# Shaping a minibinder for a bacterial nucleotidyltransferase domain

The target was a bacterial nucleotidyltransferase domain-containing protein.

Target sequence: MKTCIVPLFTELISIAMKTVGLAEPLRDALAPLAAKITAAFAYGSVAKRSDTAISNIDLMVISDSVIYADVYAALEPVSSRLGRTVNPTVYRRQQLARRVKKGAAFTTRVLQQPKIWLIGSEDVLPA

Starting minibinder: NERKKILEKMKEVFKDLKKLLENPDNPRETRAKIYERLSDAQDEVEDGDDLFEYMDDVEVVIHGAMRDGDVDKVKKIIEQAIDDIDAEIAAQ

This is the structural model for those sequences.
Amino acid sequence: MKTCIVPLFTELISIAMKTVGLAEPLRDALAPLAAKITAAFAYGSVAKRSDTAISNIDLMVISDSVIYADVYAALEPVSSRLGRTVNPTVYRRQQLARRVKKGAAFTTRVLQQPKIWLIGSEDVLPA
Amino acid sequence: NERKKILEKMKEVFKDLKKLLENPDNPRETRAKIYERLSDAQDEVEDGDDLFEYMDDVEVVIHGAMRDGDVDKVKKIIEQAIDDIDAEIAAQ
Repeated sequence: MKTCIVPLFTELISIAMKTVGLAEPLRDALAPLAAKITAAFAYGSVAKRSDTAISNIDLMVISDSVIYADVYAALEPVSSRLGRTVNPTVYRRQQLARRVKKGAAFTTRVLQQPKIWLIGSEDVLPA
Repeated sequence: NERKKILEKMKEVFKDLKKLLENPDNPRETRAKIYERLSDAQDEVEDGDDLFEYMDDVEVVIHGAMRDGDVDKVKKIIEQAIDDIDAEIAAQ
């Protein structure tokens, strides 16, 4: 009774706390740009639940108008507050689609990983 | 030939990156310029899946070094990339 439910419930709470603990501050940091961002998600060790308190936070941002410099600047305050480096990768929609079509290793690996969605959803990613 | 023309363009990309690192007035701005130059350059590699993959691999390693703040490593990677490209041109 309590034994079966407690381990599963504890694991689900741990996942939710890790996910919620990073998603909201990151989403808030991107909010001024959100109308111009098609999709944004965390990936890598954070999304796989294999990160430590000092692990980098890897983000992918998809936008036809927001550039890397804008995203990097928006993320600096939250990076400082969290004590963790936030590393964005920024692609335009056509850039992402072209790299997926050509089989770029990095892009393919990222799109196949678990994601913590900040803006948008899987529906906007190329097949 | 077309392969050699692509290699020369790739070499120019890395020479531009080297120049960006010689006058880094603002580390944040320099990082953004390097990122944008590499991203645009890879999209321009039309011929040879191996050259596209090489650019992808180098981009990943440079981004990792920039993430670590290791400017000396970024310089070494760029210099190695130029040497690799020169060797490939010579093999044409």

All structures and binding outcomes here were predicted by computation, and none was measured.

## Helix 2 and the target's Y68 patch

The first mutant was E36D, in the binder's helix 2, where E36 only grazed target I67, Y68 and A69. The mutation was predicted to impair binding, and the starting design remained the template. No reliable binding mode emerged, which such faint original contacts did not explain.

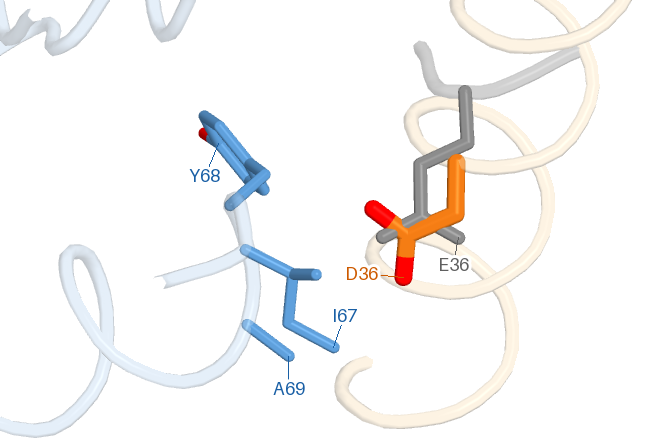
Close-up of E36D by target I67, Y68 and A69, with the old side chain gray, the new one orange and target residues blue. The close-ups each come from a single predicted structure, whose polar contacts are dashed; a bond that most other predictions lack is treated as absent in the text.

Next came R28K and A32V. R28 lay against target Y72 and formed a salt bridge with E76, while A32 touched target Y68 and A69. Predicted affinity rose, making this the template. K28 kept the arginine's contacts, V32 also reached Y72, and binder E36 gained a hydrogen bond to the target's A69 backbone. Valine may have filled the hydrophobic patch better, though neither mutation was tested alone.

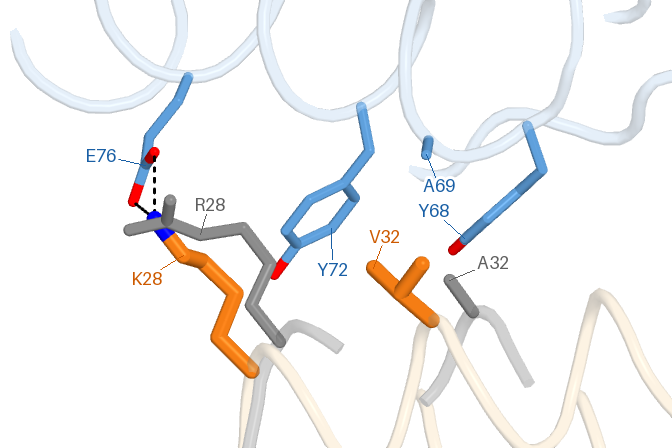
R28K and A32V with target Y68, A69, Y72 and E76.

## Charged and aromatic contacts on helices 2 and 3

D43T and D56Q replaced two aspartates. D43 paired with target R92 and hydrogen-bonded to Q95, and D56, on helix 3, paired with target R99. The combination was computed to be highly unfavorable, with no dependable complex. Neutral side chains cannot form salt bridges, a likely cost on this arginine-rich surface.

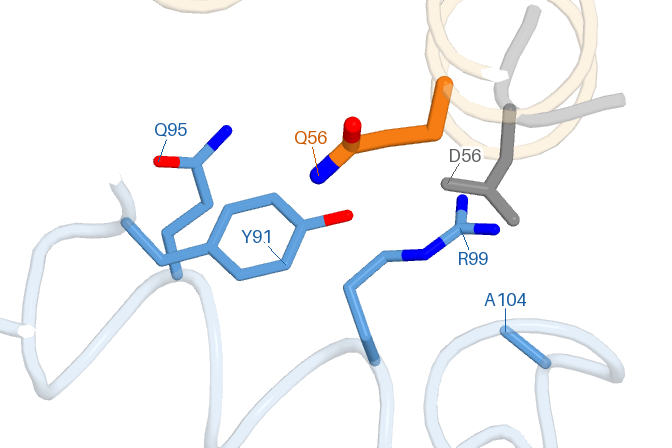
D56Q near target Y91, Q95, R99 and A104.

Another mutant combined R31A, Y35E and E53I. R31 hydrogen-bonded to target Y68 and N87 and rested on Y72. Y35 lay against target Y68 and hydrogen-bonded to the V90 backbone, while E53 had no lasting partner. Predicted affinity fell sharply, and the binder could not be placed reliably. Removing bulk and adding a charge beside the target's tyrosines may have been responsible.

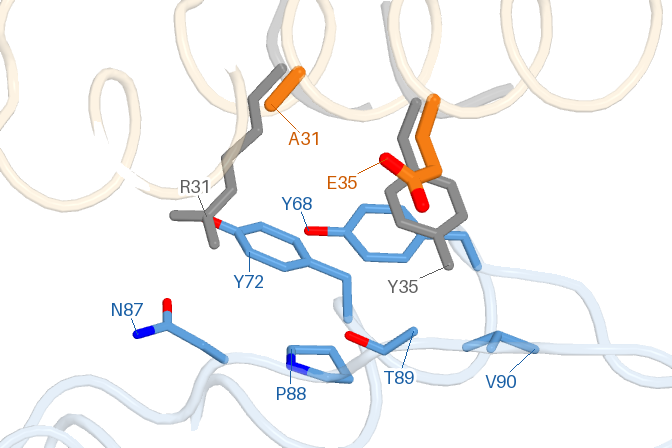
Y35E and R31A, overlaid on the template's pose, with target Y68, Y72, N87 and V90.

K28R, E36Q and F52A followed. K28 met target Y72 and E76, E36 hydrogen-bonded to the target's Y68 and A69 backbone, and F52 lay across target R98, R99 and K102. The set was predicted to weaken binding greatly and gave no convincing complex. Arginine had already served at position 28, so the lost ring or the neutralized acid seemed likelier causes.

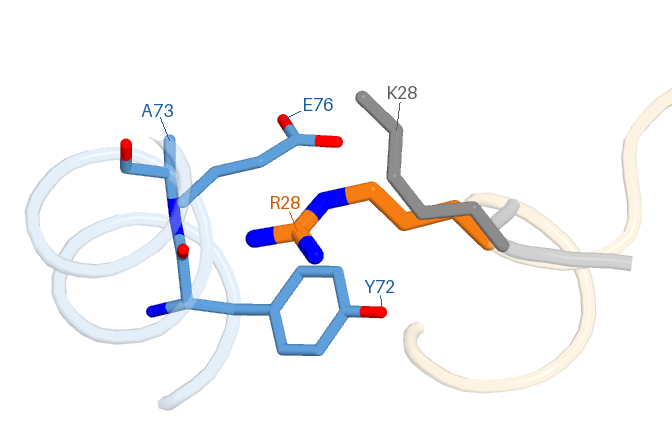
K28R, overlaid on the template's pose, with target Y72, A73 and E76.

K28I, Y35S and E59L changed the binder's salt-bridge partners for target E76 (K28) and R99 (E59), along with the ring against target Y68. This was predicted to be severely damaging. No trustworthy arrangement appeared, plausibly because charge pairing and hydrophobic cover vanished together.

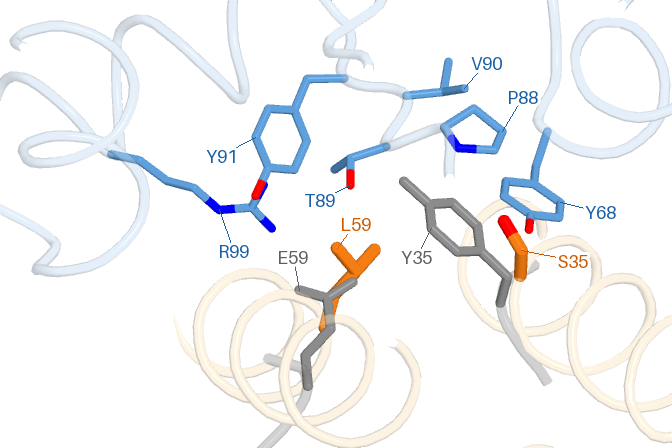
Y35S and E59L with target Y68, T89, V90 and R99.

## The connecting loop and the flanking contacts

V45R and D49N sat in the loop after helix 2 and early in helix 3. The V45 backbone hydrogen-bonded to target R98, and D49 paired with target K102. Predicted affinity fell. R45 brought positive charge close to target R98 and R99, N49 found no regular partner, and binder F52 slipped off both arginines. Repulsion and the missing K102 bridge probably outweighed a new bridge from binder D56 to R98.

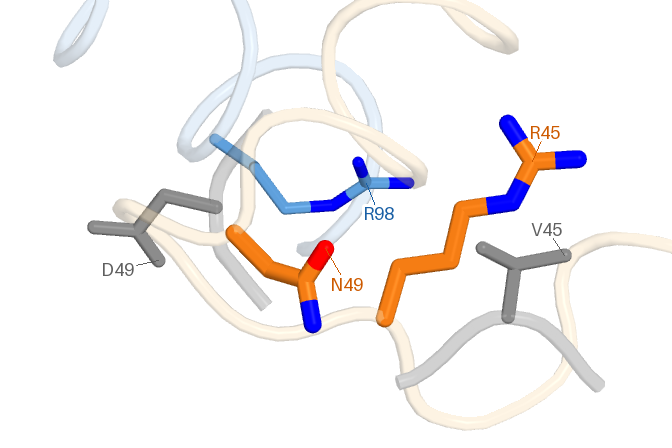
V45R and D49N near target R98, with the template overlaid on the mutant's pose.

E36R came with R67Y. E36 bonded to the target's Y68 and A69 backbone, while R67, on helix 3, touched target N56 and N87 and paired with D58. The result was computed to be strongly unfavorable, and the binder's placement became uncertain. Backbone NH groups generally suit an acid better than an arginine, although the new tyrosine could also have contributed.

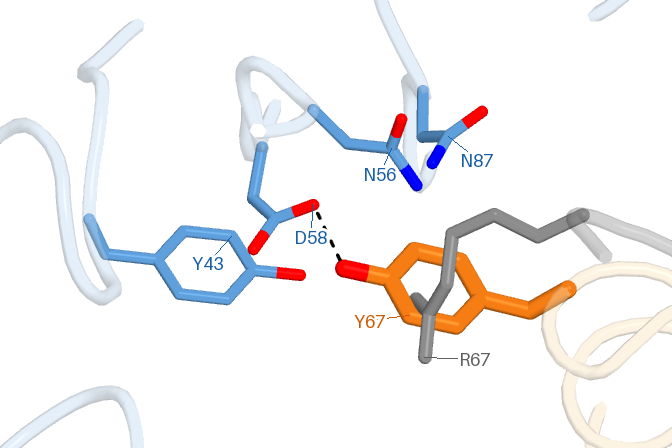
R67Y with target Y43, N56, D58 and N87.

Q42S shortened a helix 2 residue whose backbone hydrogen-bonded to target R98. It was predicted to improve binding and joined the template. S42 only brushed target R98 and R99, so no new contact accounted for the gain. A smaller side chain may simply have left those arginines more room.

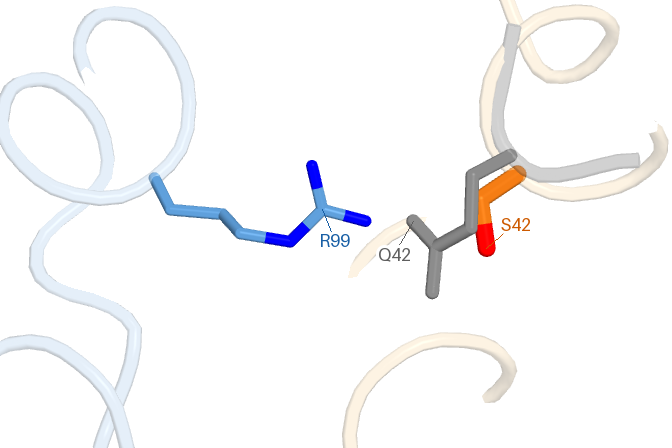
Q42S beside target R99.

The next mutant carried S39T, D56T and R67L. S39 hydrogen-bonded to target Q95, D56 paired with target R99, and R67 met target D58 and N87. Together they were predicted to weaken binding. Both threonines made only glancing contact, and L67 settled against target Y72 and N87. That packing apparently could not repay the lost polar bonds.

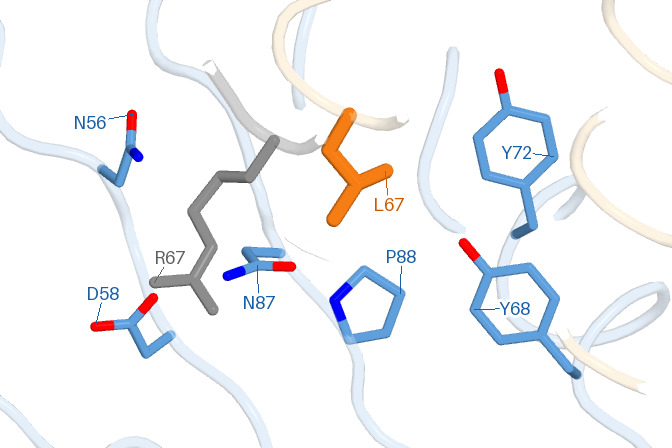
R67L with target N56, D58, Y72 and N87.

V45D, F52W and E59T all faced the target's basic patch: V45 bonded to R98 through its backbone, F52 covered R98, R99 and K102, and E59 paired with R99. Predicted affinity fell steeply, leaving no credible complex. Any attraction from the new aspartate may have been outweighed by an oversized ring or the missing E59 bridge.

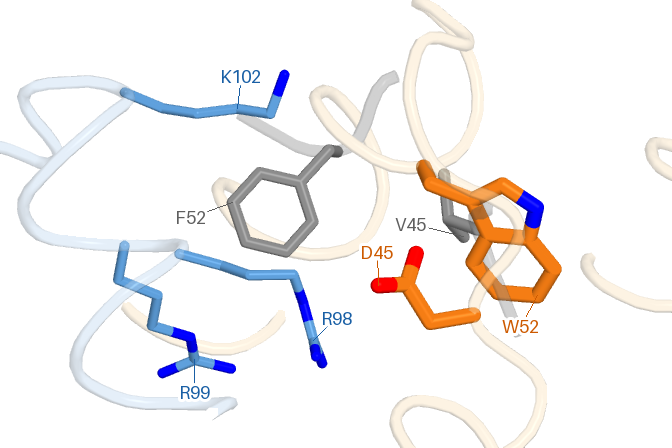
F52W and V45D with target R98, R99 and K102.

## Between target Y68 and R99

Y35F and E59T removed the hydroxyl from the binder's ring by target Y68 and V90, and the acid paired with target R99. The pair was predicted to impair binding severely. F35 still lay against Y68 but lacked the V90 hydrogen bond, T59 had no stable contact, and binder D43 lost its bond to target Q95. The broken R99 bridge was a plausible cause, though it was not isolated.

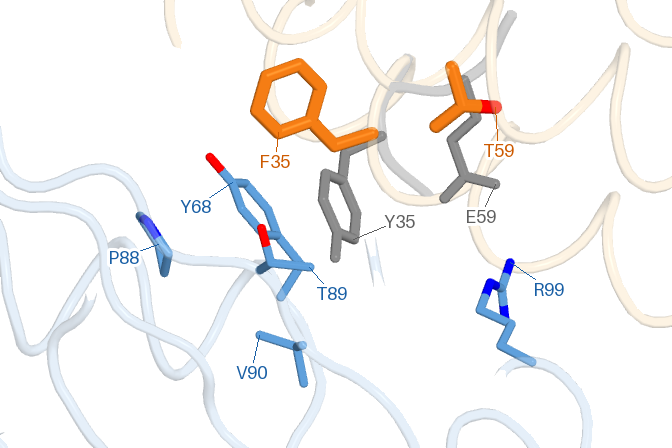
Y35F and E59T with target Y68, V90 and R99.

E36K, S39Q and D56N altered residues that bonded to the target's A69 backbone, Q95 and R99, respectively. They were computed to be very unfavorable, with no reliable binding mode. Even asparagine, so close to aspartate in shape, lacks the charge to pair with R99, but the charge reversal at 36 or the longer Q39 could have mattered as much.

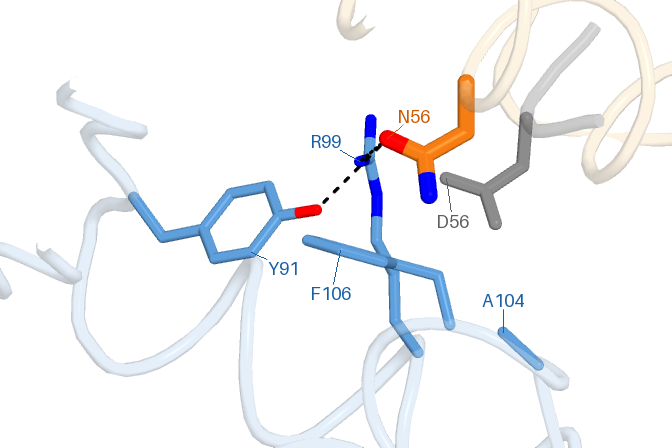
D56N with target Y91, R99, A104 and F106.

R31A was then paired with Y35M. R31 engaged target Y68, Y72 and N87, and Y35 engaged target Y68 and the V90 backbone. Predicted affinity fell a long way, and no convincing complex formed. In this template, the two mutations may have left too little support around Y68.

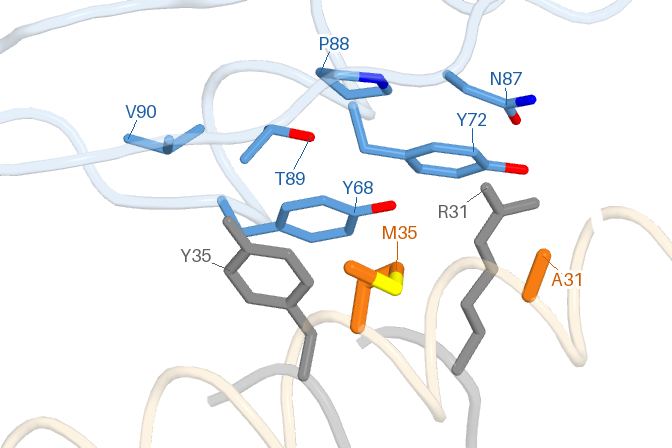
Y35M and R31A with target Y68, Y72, N87 and V90.

S42E and F52S replaced the serine that brushed target R98 and R99 and the ring that covered those arginines and K102. This was predicted to be very damaging. E42 formed salt bridges with both arginines and S52 hydrogen-bonded to K102, but binder S39 and D43 lost their bonds to target Q95, and binder V45 lost its bond to R98. The new polar contacts apparently displaced older ones and could not replace the ring's packing.

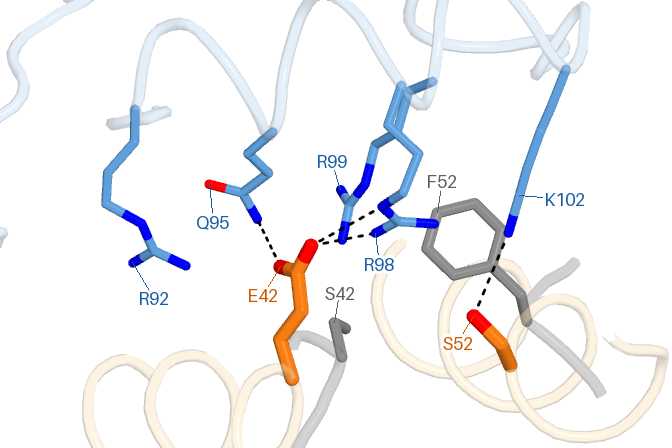
S42E and F52S with target Q95, R98, R99 and K102.

## Around target Y68, Y72 and T89

One mutant combined Y35M, E36D, H63R and M66I. Y35 engaged target Y68 and V90, and E36 bonded to the target's A69 backbone, while H63 and M66, on helix 3, had no consistent partners. The set was predicted to strengthen binding and became the template. M35 kept the Y68 contact, D36 and I66 made no lasting ones, and R63 lay against target T89 and hydrogen-bonded to it. That new anchor may explain why Y35M and E36D, both seen in earlier setbacks, were tolerated here. The V90 bond was evidently dispensable in this setting, which cast more suspicion on E59T in the Y35F mutant.

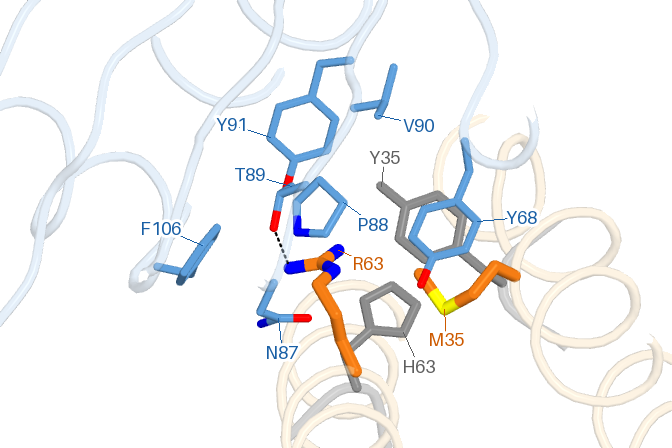
Y35M and H63R with target Y68, T89 and V90.

R31A returned alongside V60Y and A91K. By now R31 only rested on target Y72, V60 touched target F106, and A91, on helix 4, had no regular target contact. The combination was predicted to be advantageous and was carried forward. A31 and K91 had no persistent partners, Y60 lay against F106, and binder D36 settled onto target I67 and Y68, bonding to the Y68 backbone. Aromatic packing may have helped, and R31 was perhaps easier to spare with R63 present, but no single mutation could be credited.

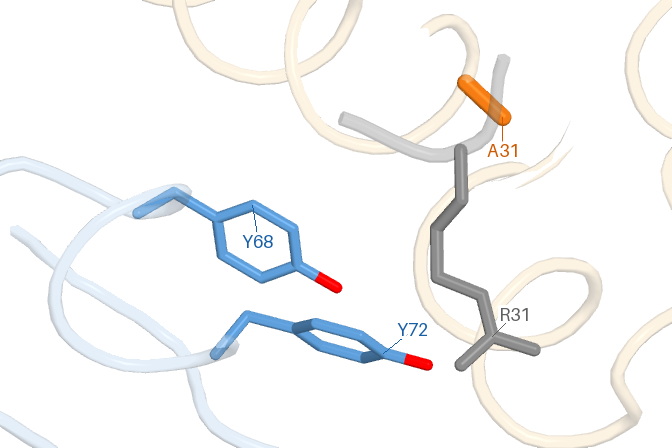
R31A beside target Y68 and Y72.

V32L enlarged the binder residue nestled among target Y68, A69 and Y72. Predicted affinity fell sharply. L32 touched the same residues, but binder D36 no longer packed against Y68. Leucine was probably too long for the space and nudged the helix away.

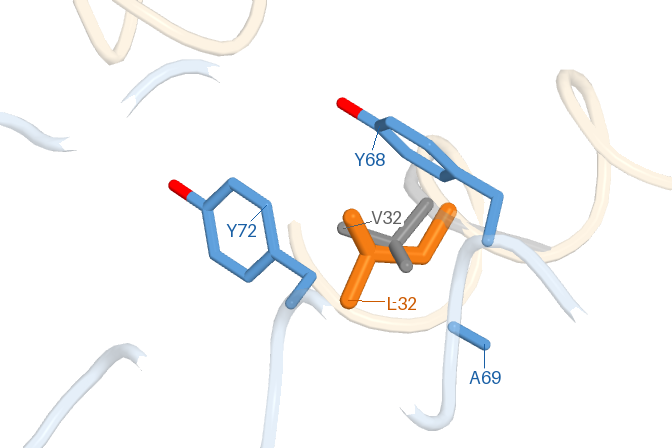
V32L with target Y68, A69 and Y72.

## What this target wants from a binder

The best design carried R28K, R31A, A32V, Y35M, E36D, Q42S, V60Y, H63R, M66I and A91K. It was predicted to bind far better than the start, with a confidently modelled interface.

Final minibinder: NERKKILEKMKEVFKDLKKLLENPDNPKETAVKIMDRLSDASDEVEDGDDLFEYMDDVEYVIRGAIRDGDVDKVKKIIEQAIDDIDAEIAKQ

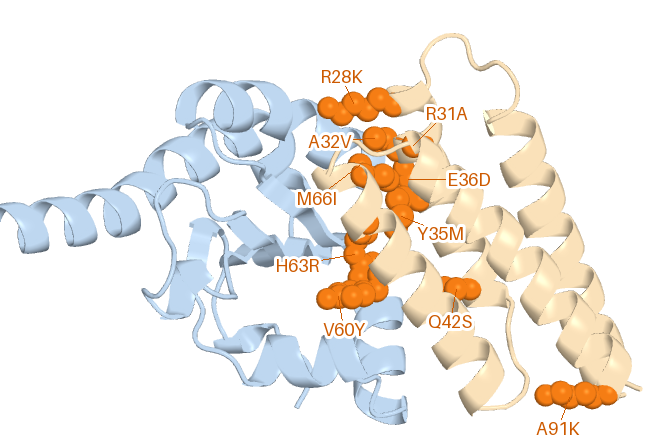
The final complex, with the target pale blue, the binder pale orange and side chains changed from the start as orange spheres.

Around target Y68, A69 and Y72, the predictions favored closely fitted hydrophobic side chains: valine at binder position 32, supported by M35 and I66. Nearby, they favored a positive residue at 28 for target E76, an acid at 36 for the Y68 and A69 backbone, and arginine at 63 for T89.

On the target's basic side, they favored keeping binder D40 and D43 against R92, D49 against K102, and D56 and E59 against R99. Binder F52 covered R98, R99 and K102, and Y60 met target F106. Small serines suited binder positions 39 and 42, beside target Q95 and R99.

The predictions argued against leucine at 32, positive charge at 36 or 45, replacing F52, and neutralizing the acids that face the target's arginines and K102. Most of these lessons came from combined mutations, and some depended on context: R31A, Y35M and E36D each appeared in a mutant with lower predicted affinity before finding a place in the best design.